# Editing an antibody Fv against a bacterial RNA-binding S4 domain-containing protein

The target is a bacterial RNA-binding S4 domain-containing protein, whose residues carry no prefix: MTDFTRDSTNDVHHAGVQAEREKAVTAREVVLEKQPVELYKVLKFEAMVHSGGMAKHVIEAGEVLVNGEVETRKRRKMVAGDSIAFNGECIRLVAKAD

The starting Fv, numbered sequentially along its heavy (H:) and light (L:) chains: VH: EVQLVQSGAEVKEPGSSVKVSCKASGGTFRKFVISWVRQAPGQGLEWMGVIILKVGTTNYAQKFQGRVTITADESTTTVYMELSSLRSDDTALYYCARRPIRDEDSDHEPNGSDPWGQGTLVTVSS VL: AIRMTQSPSSLSASVGDRVTITCRASQSVFNLLNWYQQKPGKAPKVLIYGASSLASGVPSRFSGSGSGTDFTLTISRLQPEDFATYYCQQTMQPPFSFGGGTKVEIK

A model of the two together, with the target as the first chain:
């Protein structure tokens, strides 16, 4: 009887589909050679955007988080200890050792 | 001082939609970031989505993508959350909450002034 | 999405006790983690920003620590008004997921 075996197949398939829809978020540290540095330059230098113009645009559009908050100042001065999130990529700025 | 006042409780049929309002007073509405969070009876907090009012940009949790829409009306300083294709497991208390954007003028807002609305109970009959 | 796991799901304690609640992220969220307190029938209230920064008006008996994936909220001397449910939330990027909550009850 096929009815007695259908439940396990459906449960496994459903759980597998949900697991595949989740994706990893990248998080990495970036050493600042010099600080302060302007936010849009960090996005460009770290290849989080294709150009400086794009960096300024996405910041002004509210798509960038600094320290968990929406940051719209494209020239915000960034220092060690600051974090940036954009488009699934997250970085924490760390100081260069003396 | 920023305050958020939400619309009253609603009872809805399965398959229908609900639109909850969140009226802001105080501050500068255009500089707000408004999040929506829900809480099913006896359950935890669930983040639904956000609108950045300066530009109208929205972001929704994957679970609600396609069913939730967050909009705003600057003339009435009101944000709306609409949830469609309602199911019984959408029965919950729905909250709005505010953070400011960071711009040249906002560096003086204290961290402890992040208001939540009082919540709106939406009951989806089974 | 980043998954947040709180433990314990509930605990019982007496006034004056030291209470510790943990929150674990499925990946690093740096220090971008908030703690909230919620009492029955009320909206949540922020206690801690950025893992360890106390929100304005929050008593100093509350403290937060941790970074990366493991975080702790501590109440050094539990008071009657501290019986509530506590939530962590990662604020690194959307969806800004919450932990499942920890209910602190009177023993």
């Amino acid at each position: 009887m096929t009815d007695f075996t259908r439940d396990s197949t459906n449960d496994v398939h459903h759980a597998g589909v949900q697991a595949e829809r989740e994706k990893a978020v990248t998080a990495r540290e970036v050493v600042l050679e010099k600080q302060p540095v302007e936010l849009y330059k960090v996005l460009k230098f770290e290849a989080m955007v294709h150009s400086g113009g794009m960096a300024k645009h996405v910041i002004e559009a509210g798509e960038v988080l600094v320290n968990g908050e929406v940051e719209t100042r494209k020239r915000r001065k960034m220092v060690a200890g600051d974090s940036i999130a954009f488009n699934g990529e997250c970085i924490r700025l760390v100081a260069k050792a003396d | 001082e920023v305050q958020l006042v939400q619309s009253g409780a609603e009872v809805k049929e399965p398959g229908s939609s609900v639109k909850v309002s969140c009226k802001a007073s105080g501050g500068t509405f255009r500089k707000f970031v408004i999040s929506w969070v829900r809480q099913a009876p006896g359950q935890g907090l669930e983040w639904m989505g956000v609108i950045i009012l300066k530009v109208g940009t929205t972001n929704y949790a994957q679970k609600f993508q396609g069913r939730v829409t967050i909009t705003a009306d600057e003339s009435t300083t009101t944000v709306y959350m609409e949830l469609s294709s309602l199911r019984s497991d959408d029965t919950a208390l729905y909250y709005c909450a505010r953070r400011p954007i960071r711009d040249e003028d906002s560096d003086h807002e204290p961290n402890g002034s992040d208001p939540w609305g009082q919540g709106t109970l939406v009951t989806v009959s089974s | 999405a980043i998954r947040m796991t709180q433990s314990p799901s509930s605990l019982s304690a007496s006034v004056g006790d030291r209470v510790t609640i943990t929150c674990r992220a499925s990946q690093s969220v740096f220090n971008l983690l908030n703690w909230y307190q919620q009492k029955p029938g009320k909206a949540p209230k922020v206690l801690i920003y950025g893992a360890s920064s106390l929100a304005s008006g929050v008593p100093s008996r509350f403290s937060g620590s941790g970074s990366g994936t493991d975080f702790t909220l501590t109440i050094s001397r539990l008071q009657p008004e501290d019986f509530a449910t506590y939530y962590c939330q990662q604020t690194m990027q959307p969806p800004f997921s919450f932990g499942g909550g920890t209910k602190v009850e009177i023993k």

All structures and binding outcomes here come from computation, not experiment.

## H:N111->S

Predicted affinity improves over the starting design with H:N111->S, and this mutant becomes the parent. Both asparagine and the smaller serine at this CDR-H3 position only graze target E69, so the contacts do not explain the gain.

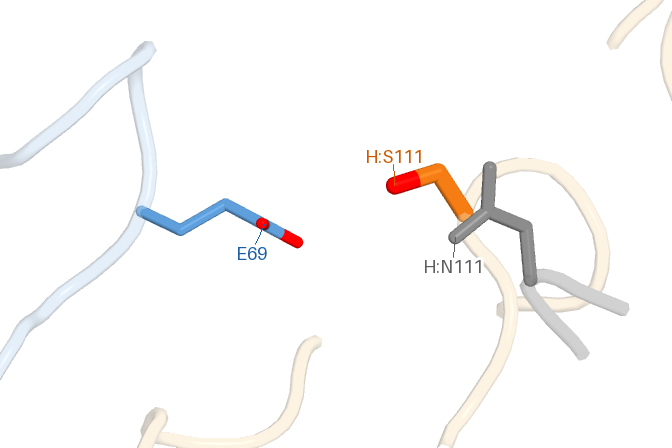
H:N111->S beside target E69, with the old side chain in gray, the new one in orange and the target in blue. Here and below, any dashes link polar atoms that lie close in one sampled model; the description keeps to bonds found in a majority of the models.

## H:R102->S/H:S111->Y

Versus the parent, H:R102->S/H:S111->Y is predicted to bind far worse. In the parent, H:R102 lies against E69 and E71, forms a salt bridge with E69, and hydrogen-bonds through its backbone to V70 and T72. The mutant cannot be placed reliably. Losing arginine from this acidic loop is a plausible cause, though tyrosine may also crowd E69.

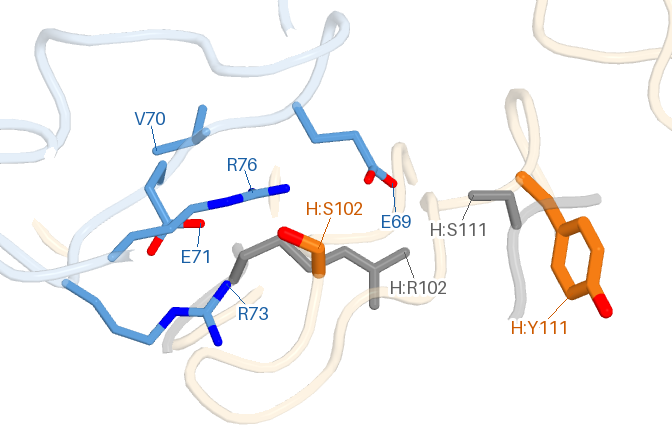
H:R102->S/H:S111->Y laid onto the parent's pose, near target E69, V70 and E71.

## H:I52->V

Following H:I52->V, the target is expected to be bound worse than by the parent. Both side chains rest against V70 from CDR-H2, but elsewhere H:D107 loses its packing against R73. Valine, one carbon smaller, may fit less snugly in this setting.

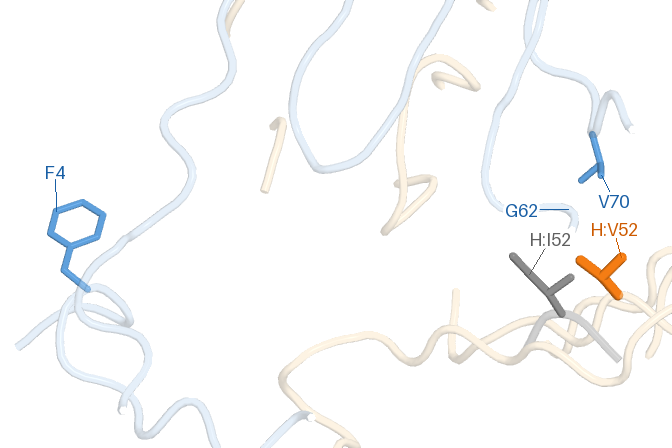
H:I52->V with target F4, G62 and V70.

## H:I52->Y

Swapping in H:I52->Y is predicted to leave the Fv a far weaker binder. Isoleucine makes a nonpolar contact with V70, whereas tyrosine yields no dependable model of the complex. Its ring is probably too bulky for the space.

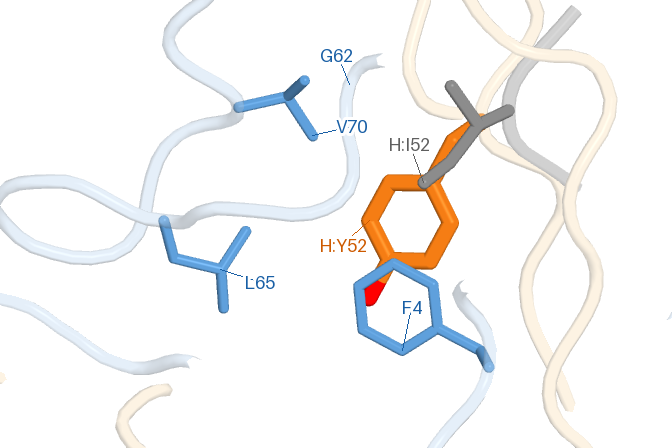
H:I52->Y laid onto the parent's pose, with target F4, G62, L65 and V70.

## H:V33->N

Predicted affinity falls steeply from the parent's with H:V33->N. The CDR-H1 valine also touches V70, and with asparagine no convincing binding mode emerges. The two side chains are similar in size, which suggests that the fault lies in setting a polar amide against a hydrophobic surface.

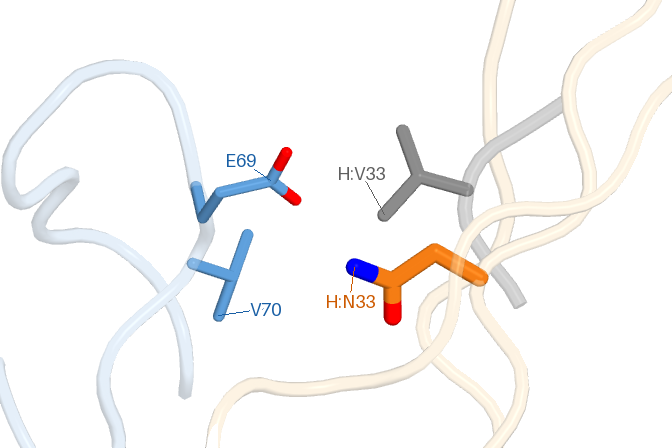
H:V33->N with target E69 and V70.

## H:V33->K/H:R99->N

Versus the parent, H:V33->K/H:R99->N binds far worse in the prediction. The parent's H:V33 contacts V70, while H:R99 only brushes E69; the mutant's placement is uncertain. A charge beside V70 is probably unwelcome, much as the amide seems to be, but the effects of the two edits cannot be separated.

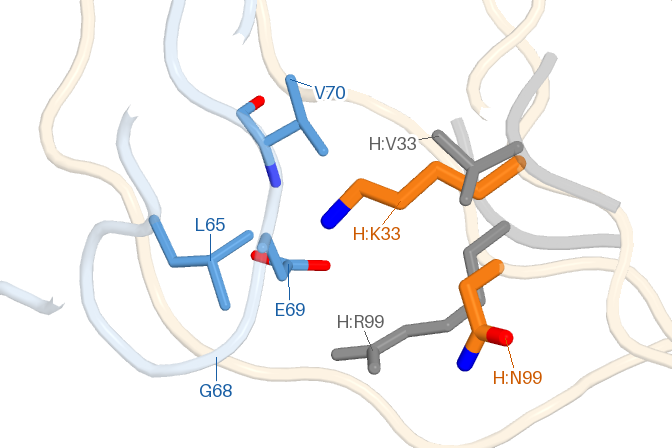
H:V33->K/H:R99->N laid onto the parent's pose, with target L65, G68, E69 and V70.

## L:F30->Y/L:N31->R

Following L:F30->Y/L:N31->R, the target is expected to be bound far worse than by the parent. In CDR-L1, L:F30 covers a patch of strand residues, A27, S83, C90, I91 and R92, and L:N31 hydrogen-bonds to R92. The mutant has no trustworthy pose. The added hydroxyl may be hard to bury, and the new arginine may repel R92.

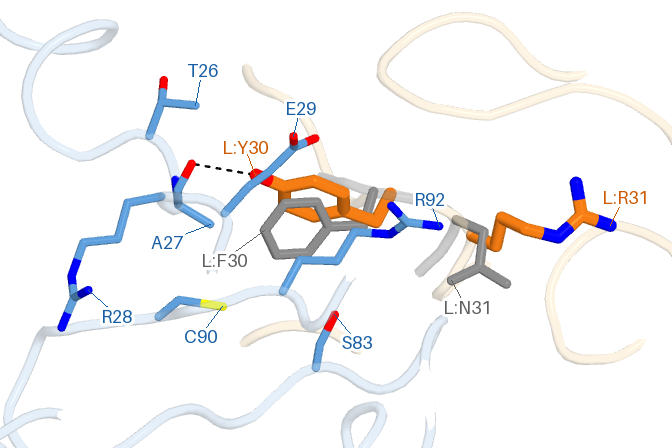
L:F30->Y/L:N31->R with target A27, S83, C90 and R92.

## H:I101->L/L:Q93->T

Swapping in H:I101->L/L:Q93->T gives a stronger predicted binder, and both edits pass into the new parent. Leucine keeps the contact with V70, threonine keeps those with V25 and C90, and H:P100 now settles against E69. A finer fit to the same partners may account for the gain, which cannot be assigned to either edit alone.

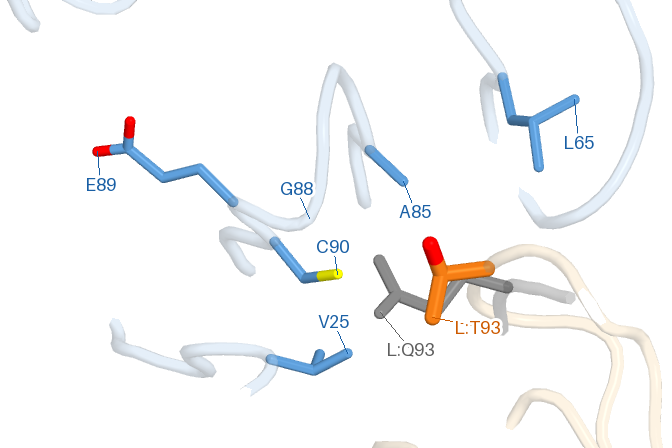
L:Q93->T with target V25, G88 and C90.

## H:L101->V/L:T91->L

Modelled affinity drops sharply from the parent's with H:L101->V/L:T91->L. Valine still meets V70, and L:L91, like threonine, only skims L65 and G68, but the pose shifts. H:T57 and H:R99 lose hydrogen bonds to the backbones of A61 and G68, L:L32 replaces L:F30 against S83, and H:R102 approaches the like charge of R73. The cost appears to be spread across the interface.

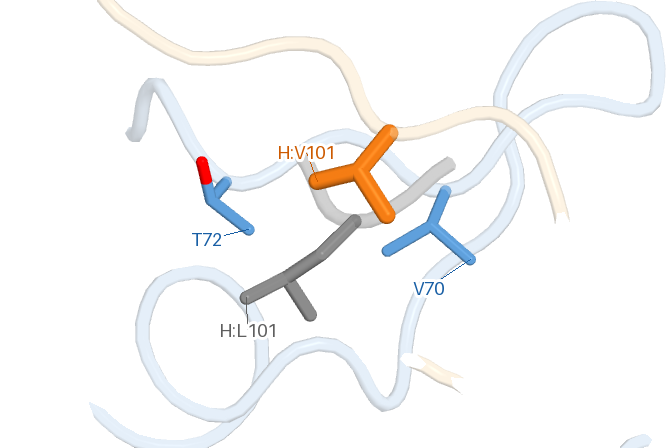
H:L101->V with target V70 and T72, the parent laid onto the mutant's pose.

## H:R102->Y

Versus the parent, H:R102->Y is computed to bind worse. Tyrosine preserves the backbone hydrogen bonds to V70 and T72 and still lies against E69 and E71. It trades packing against V70 for R76, and H:D107 loses its packing against R73. Since the backbone pairing survives, the result suggests that a positive charge near the two glutamates matters in its own right.

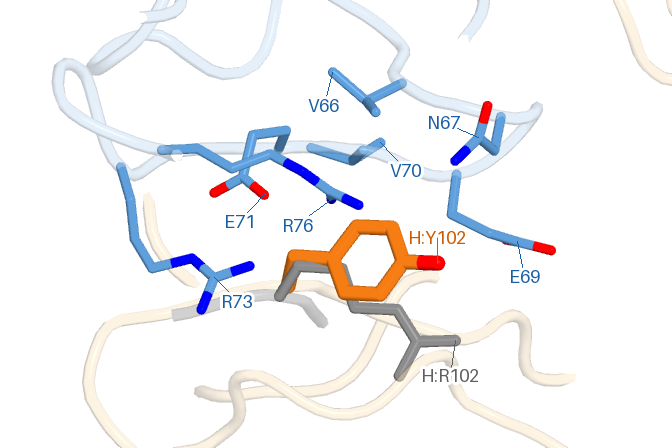
H:R102->Y with target E69, V70, E71, R73 and R76.

## H:S113->F

Following H:S113->F, the target is expected to be bound about as well as by the parent. Neither residue makes a lasting contact with the target, which probably explains why so large a change is tolerated. The parent keeps serine.

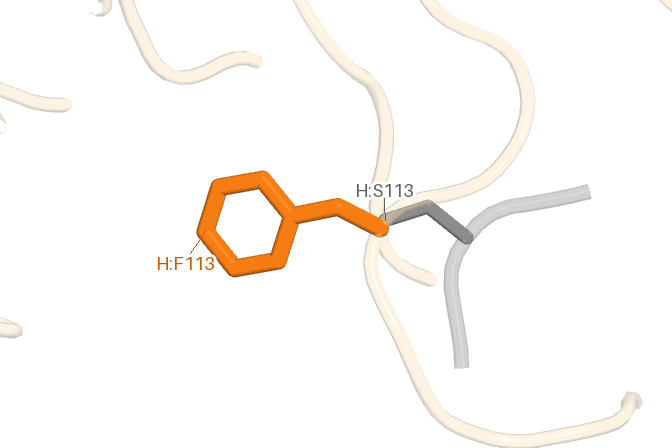
H:S113->F, with no target residue near enough to be drawn.

## L:F30->L/L:N31->H

Swapping in L:F30->L/L:N31->H leaves a weaker predicted binder. Leucine retains A27, C90, I91 and R92 but loses S83. Histidine hydrogen-bonds to S83 and lies against it and R92, and L:L32 also reaches S83. These gains apparently fail to offset the missing phenyl ring and two losses elsewhere: the H:T57 hydrogen bond to A61 and the L:T93 contact with C90.

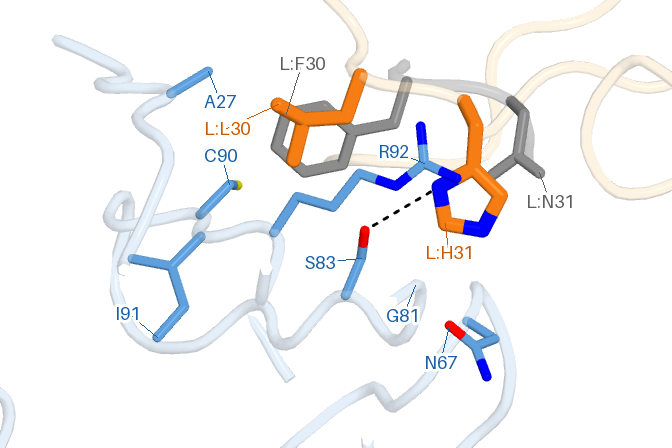
L:F30->L/L:N31->H with target A27, S83, C90, I91 and R92.

## L:F30->Y/L:F96->H

Predicted affinity is greatly diminished versus the parent with L:F30->Y/L:F96->H. The parent's phenylalanines lie on the patch around C90 and on L65, respectively, and no reliable complex is found once both rings become more polar. Tyrosine at L:30 again accompanies a large loss, though histidine may share the responsibility.

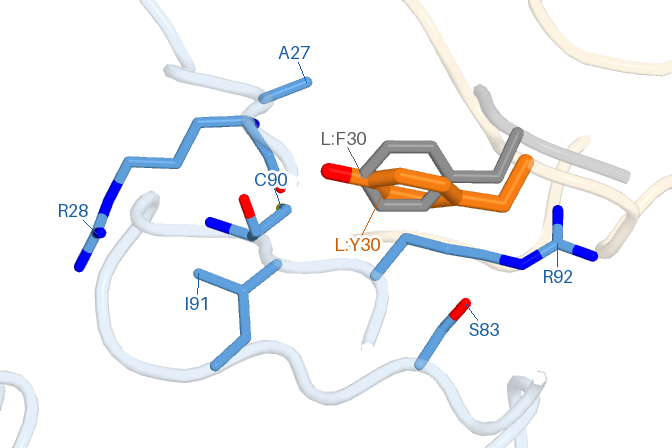
L:F30->Y laid onto the parent's pose, with target A27, S83, C90, I91 and R92.

## H:P100->L/H:D107->N/L:F30->Y

Versus the parent, H:P100->L/H:D107->N/L:F30->Y is predicted to bind far worse. The edits remove a proline resting on E69, neutralize the aspartate that forms a salt bridge with R73, and add a hydroxyl to the ring over the strand patch. Any of these could hurt, and the mutant's pose is too uncertain to tell which does.

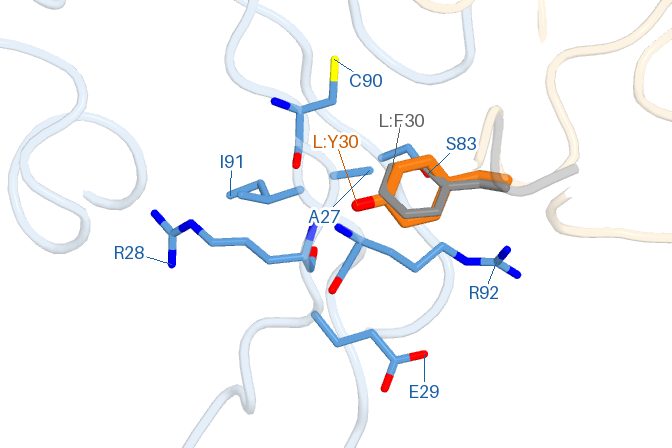
L:F30->Y laid onto the parent's pose, with target A27, R28, E29, C90 and R92.

## H:L101->F/H:D103->Y

Following H:L101->F/H:D103->Y, the target is expected to be bound far worse than by the parent. H:L101 sits against V70, while H:D103 makes only glancing contact with T72 and R73. With two aromatic rings in their place, the Fv finds no well-defined position, possibly because CDR-H3 becomes too crowded to approach the target loop.

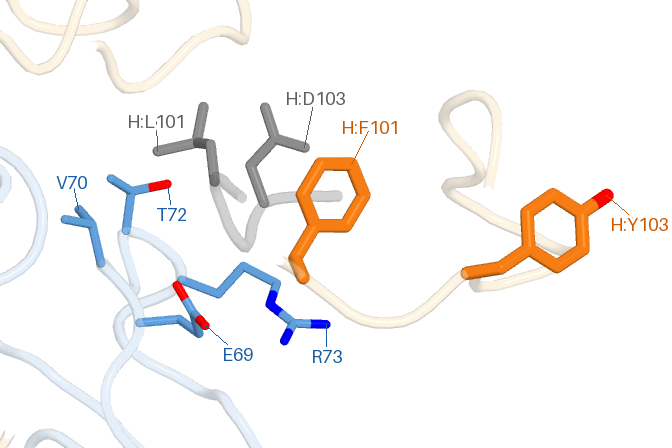
H:L101->F/H:D103->Y laid onto the parent's pose, with target E69, V70, T72 and R73.

## H:I52->V/L:A55->Q/L:F96->Q

Swapping in H:I52->V/L:A55->Q/L:F96->Q is predicted to make the Fv a stronger binder, and all three edits are carried forward. L:Q96 exchanges the ring's contact with L65 for a hydrogen bond to the backbone of G68, while H:R99 loses its own bond there. L:P94 now covers L65, and L:I2 meets V25. H:V52 stays on V70, and L:55 has no persistent target contact before or after.

Because H:I52->V alone is unfavorable in an earlier parent, the light-chain edits are the likelier source of the gain. The contacts point to L:Q96, but no mutant isolates it.

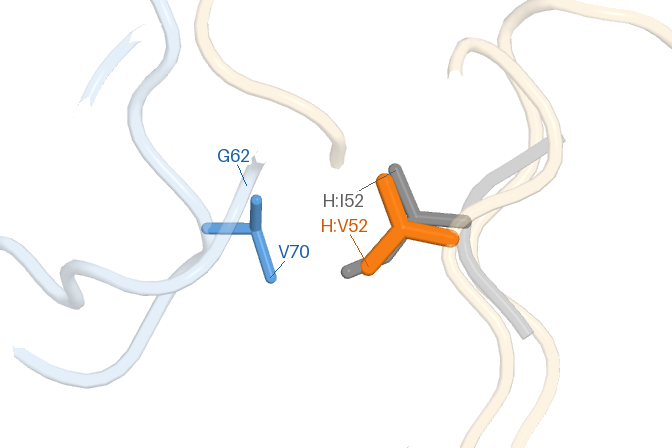
H:I52->V with target G62 and V70.

## H:D107->Q/L:F30->Q

Computed affinity declines from the parent's with H:D107->Q/L:F30->Q. H:Q107 remains against R73, but a neutral hydrogen bond replaces the salt bridge. L:Q30 hydrogen-bonds to S83 and touches R92, giving up the ring's contacts with A27, R28, C90 and I91. The new hydrogen bonds seem a poor exchange for a charge pair and broad packing, and the parent stands.

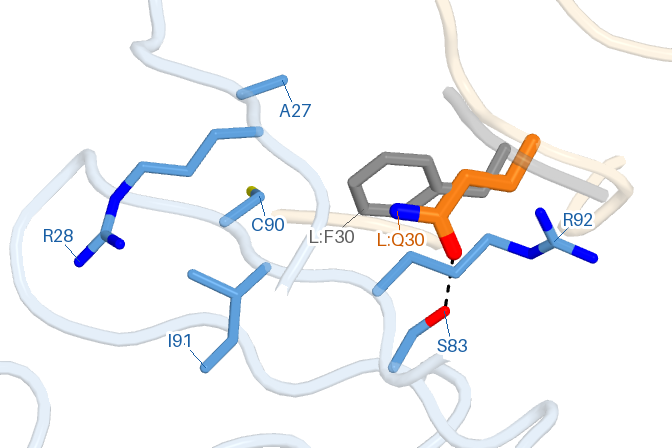
L:F30->Q with target A27, R28, S83, C90, I91 and R92.

## The final design and the target's preferences

The best design carries H:I52->V/H:I101->L/H:N111->S/L:A55->Q/L:Q93->T/L:F96->Q. It is predicted to bind far better than the starting Fv, and its interface is modelled with confidence.

Final sequence: VH: EVQLVQSGAEVKEPGSSVKVSCKASGGTFRKFVISWVRQAPGQGLEWMGVIVLKVGTTNYAQKFQGRVTITADESTTTVYMELSSLRSDDTALYYCARRPLRDEDSDHEPSGSDPWGQGTLVTVSS VL: AIRMTQSPSSLSASVGDRVTITCRASQSVFNLLNWYQQKPGKAPKVLIYGASSLQSGVPSRFSGSGSGTDFTLTISRLQPEDFATYYCQQTMTPPQSFGGGTKVEIK

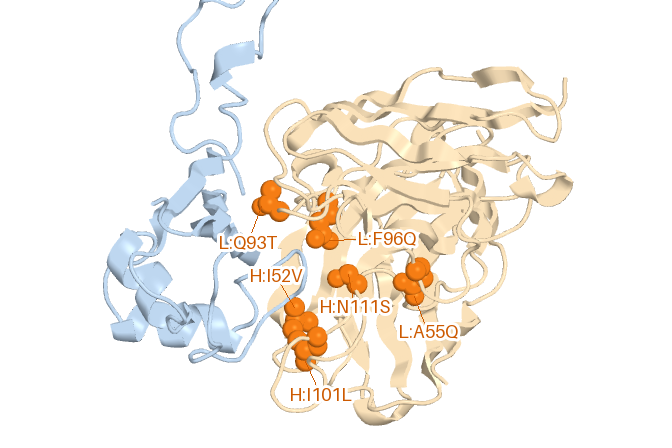
The whole final complex, with the target in pale blue, the binder in pale orange and side chains that differ from the start as orange spheres.

The predictions favor a heavy chain that surrounds target V70 with aliphatic side chains: valine at H:33, isoleucine or valine at H:52 depending on context, and leucine at H:101. The rest of that target loop calls for complementary charge, with H:R99 and H:R102 by the glutamates and H:D107 paired with R73. H:R102 also supplies backbone pairing, and the small H:S111 hydrogen-bonds to E69 in the final model.

In the light chain, the predictions favor phenylalanine at L:30 over the strand patch. The best design adds L:T93 against V25 and C90 and L:Q96 at the backbone of G68, although each is tested only in combination.

The edits to avoid are a polar residue at H:33, an aromatic ring at H:52 and the loss of arginine at H:102. Combined edits also argue against replacing L:F30, even with tyrosine, and against valine or phenylalanine at H:101.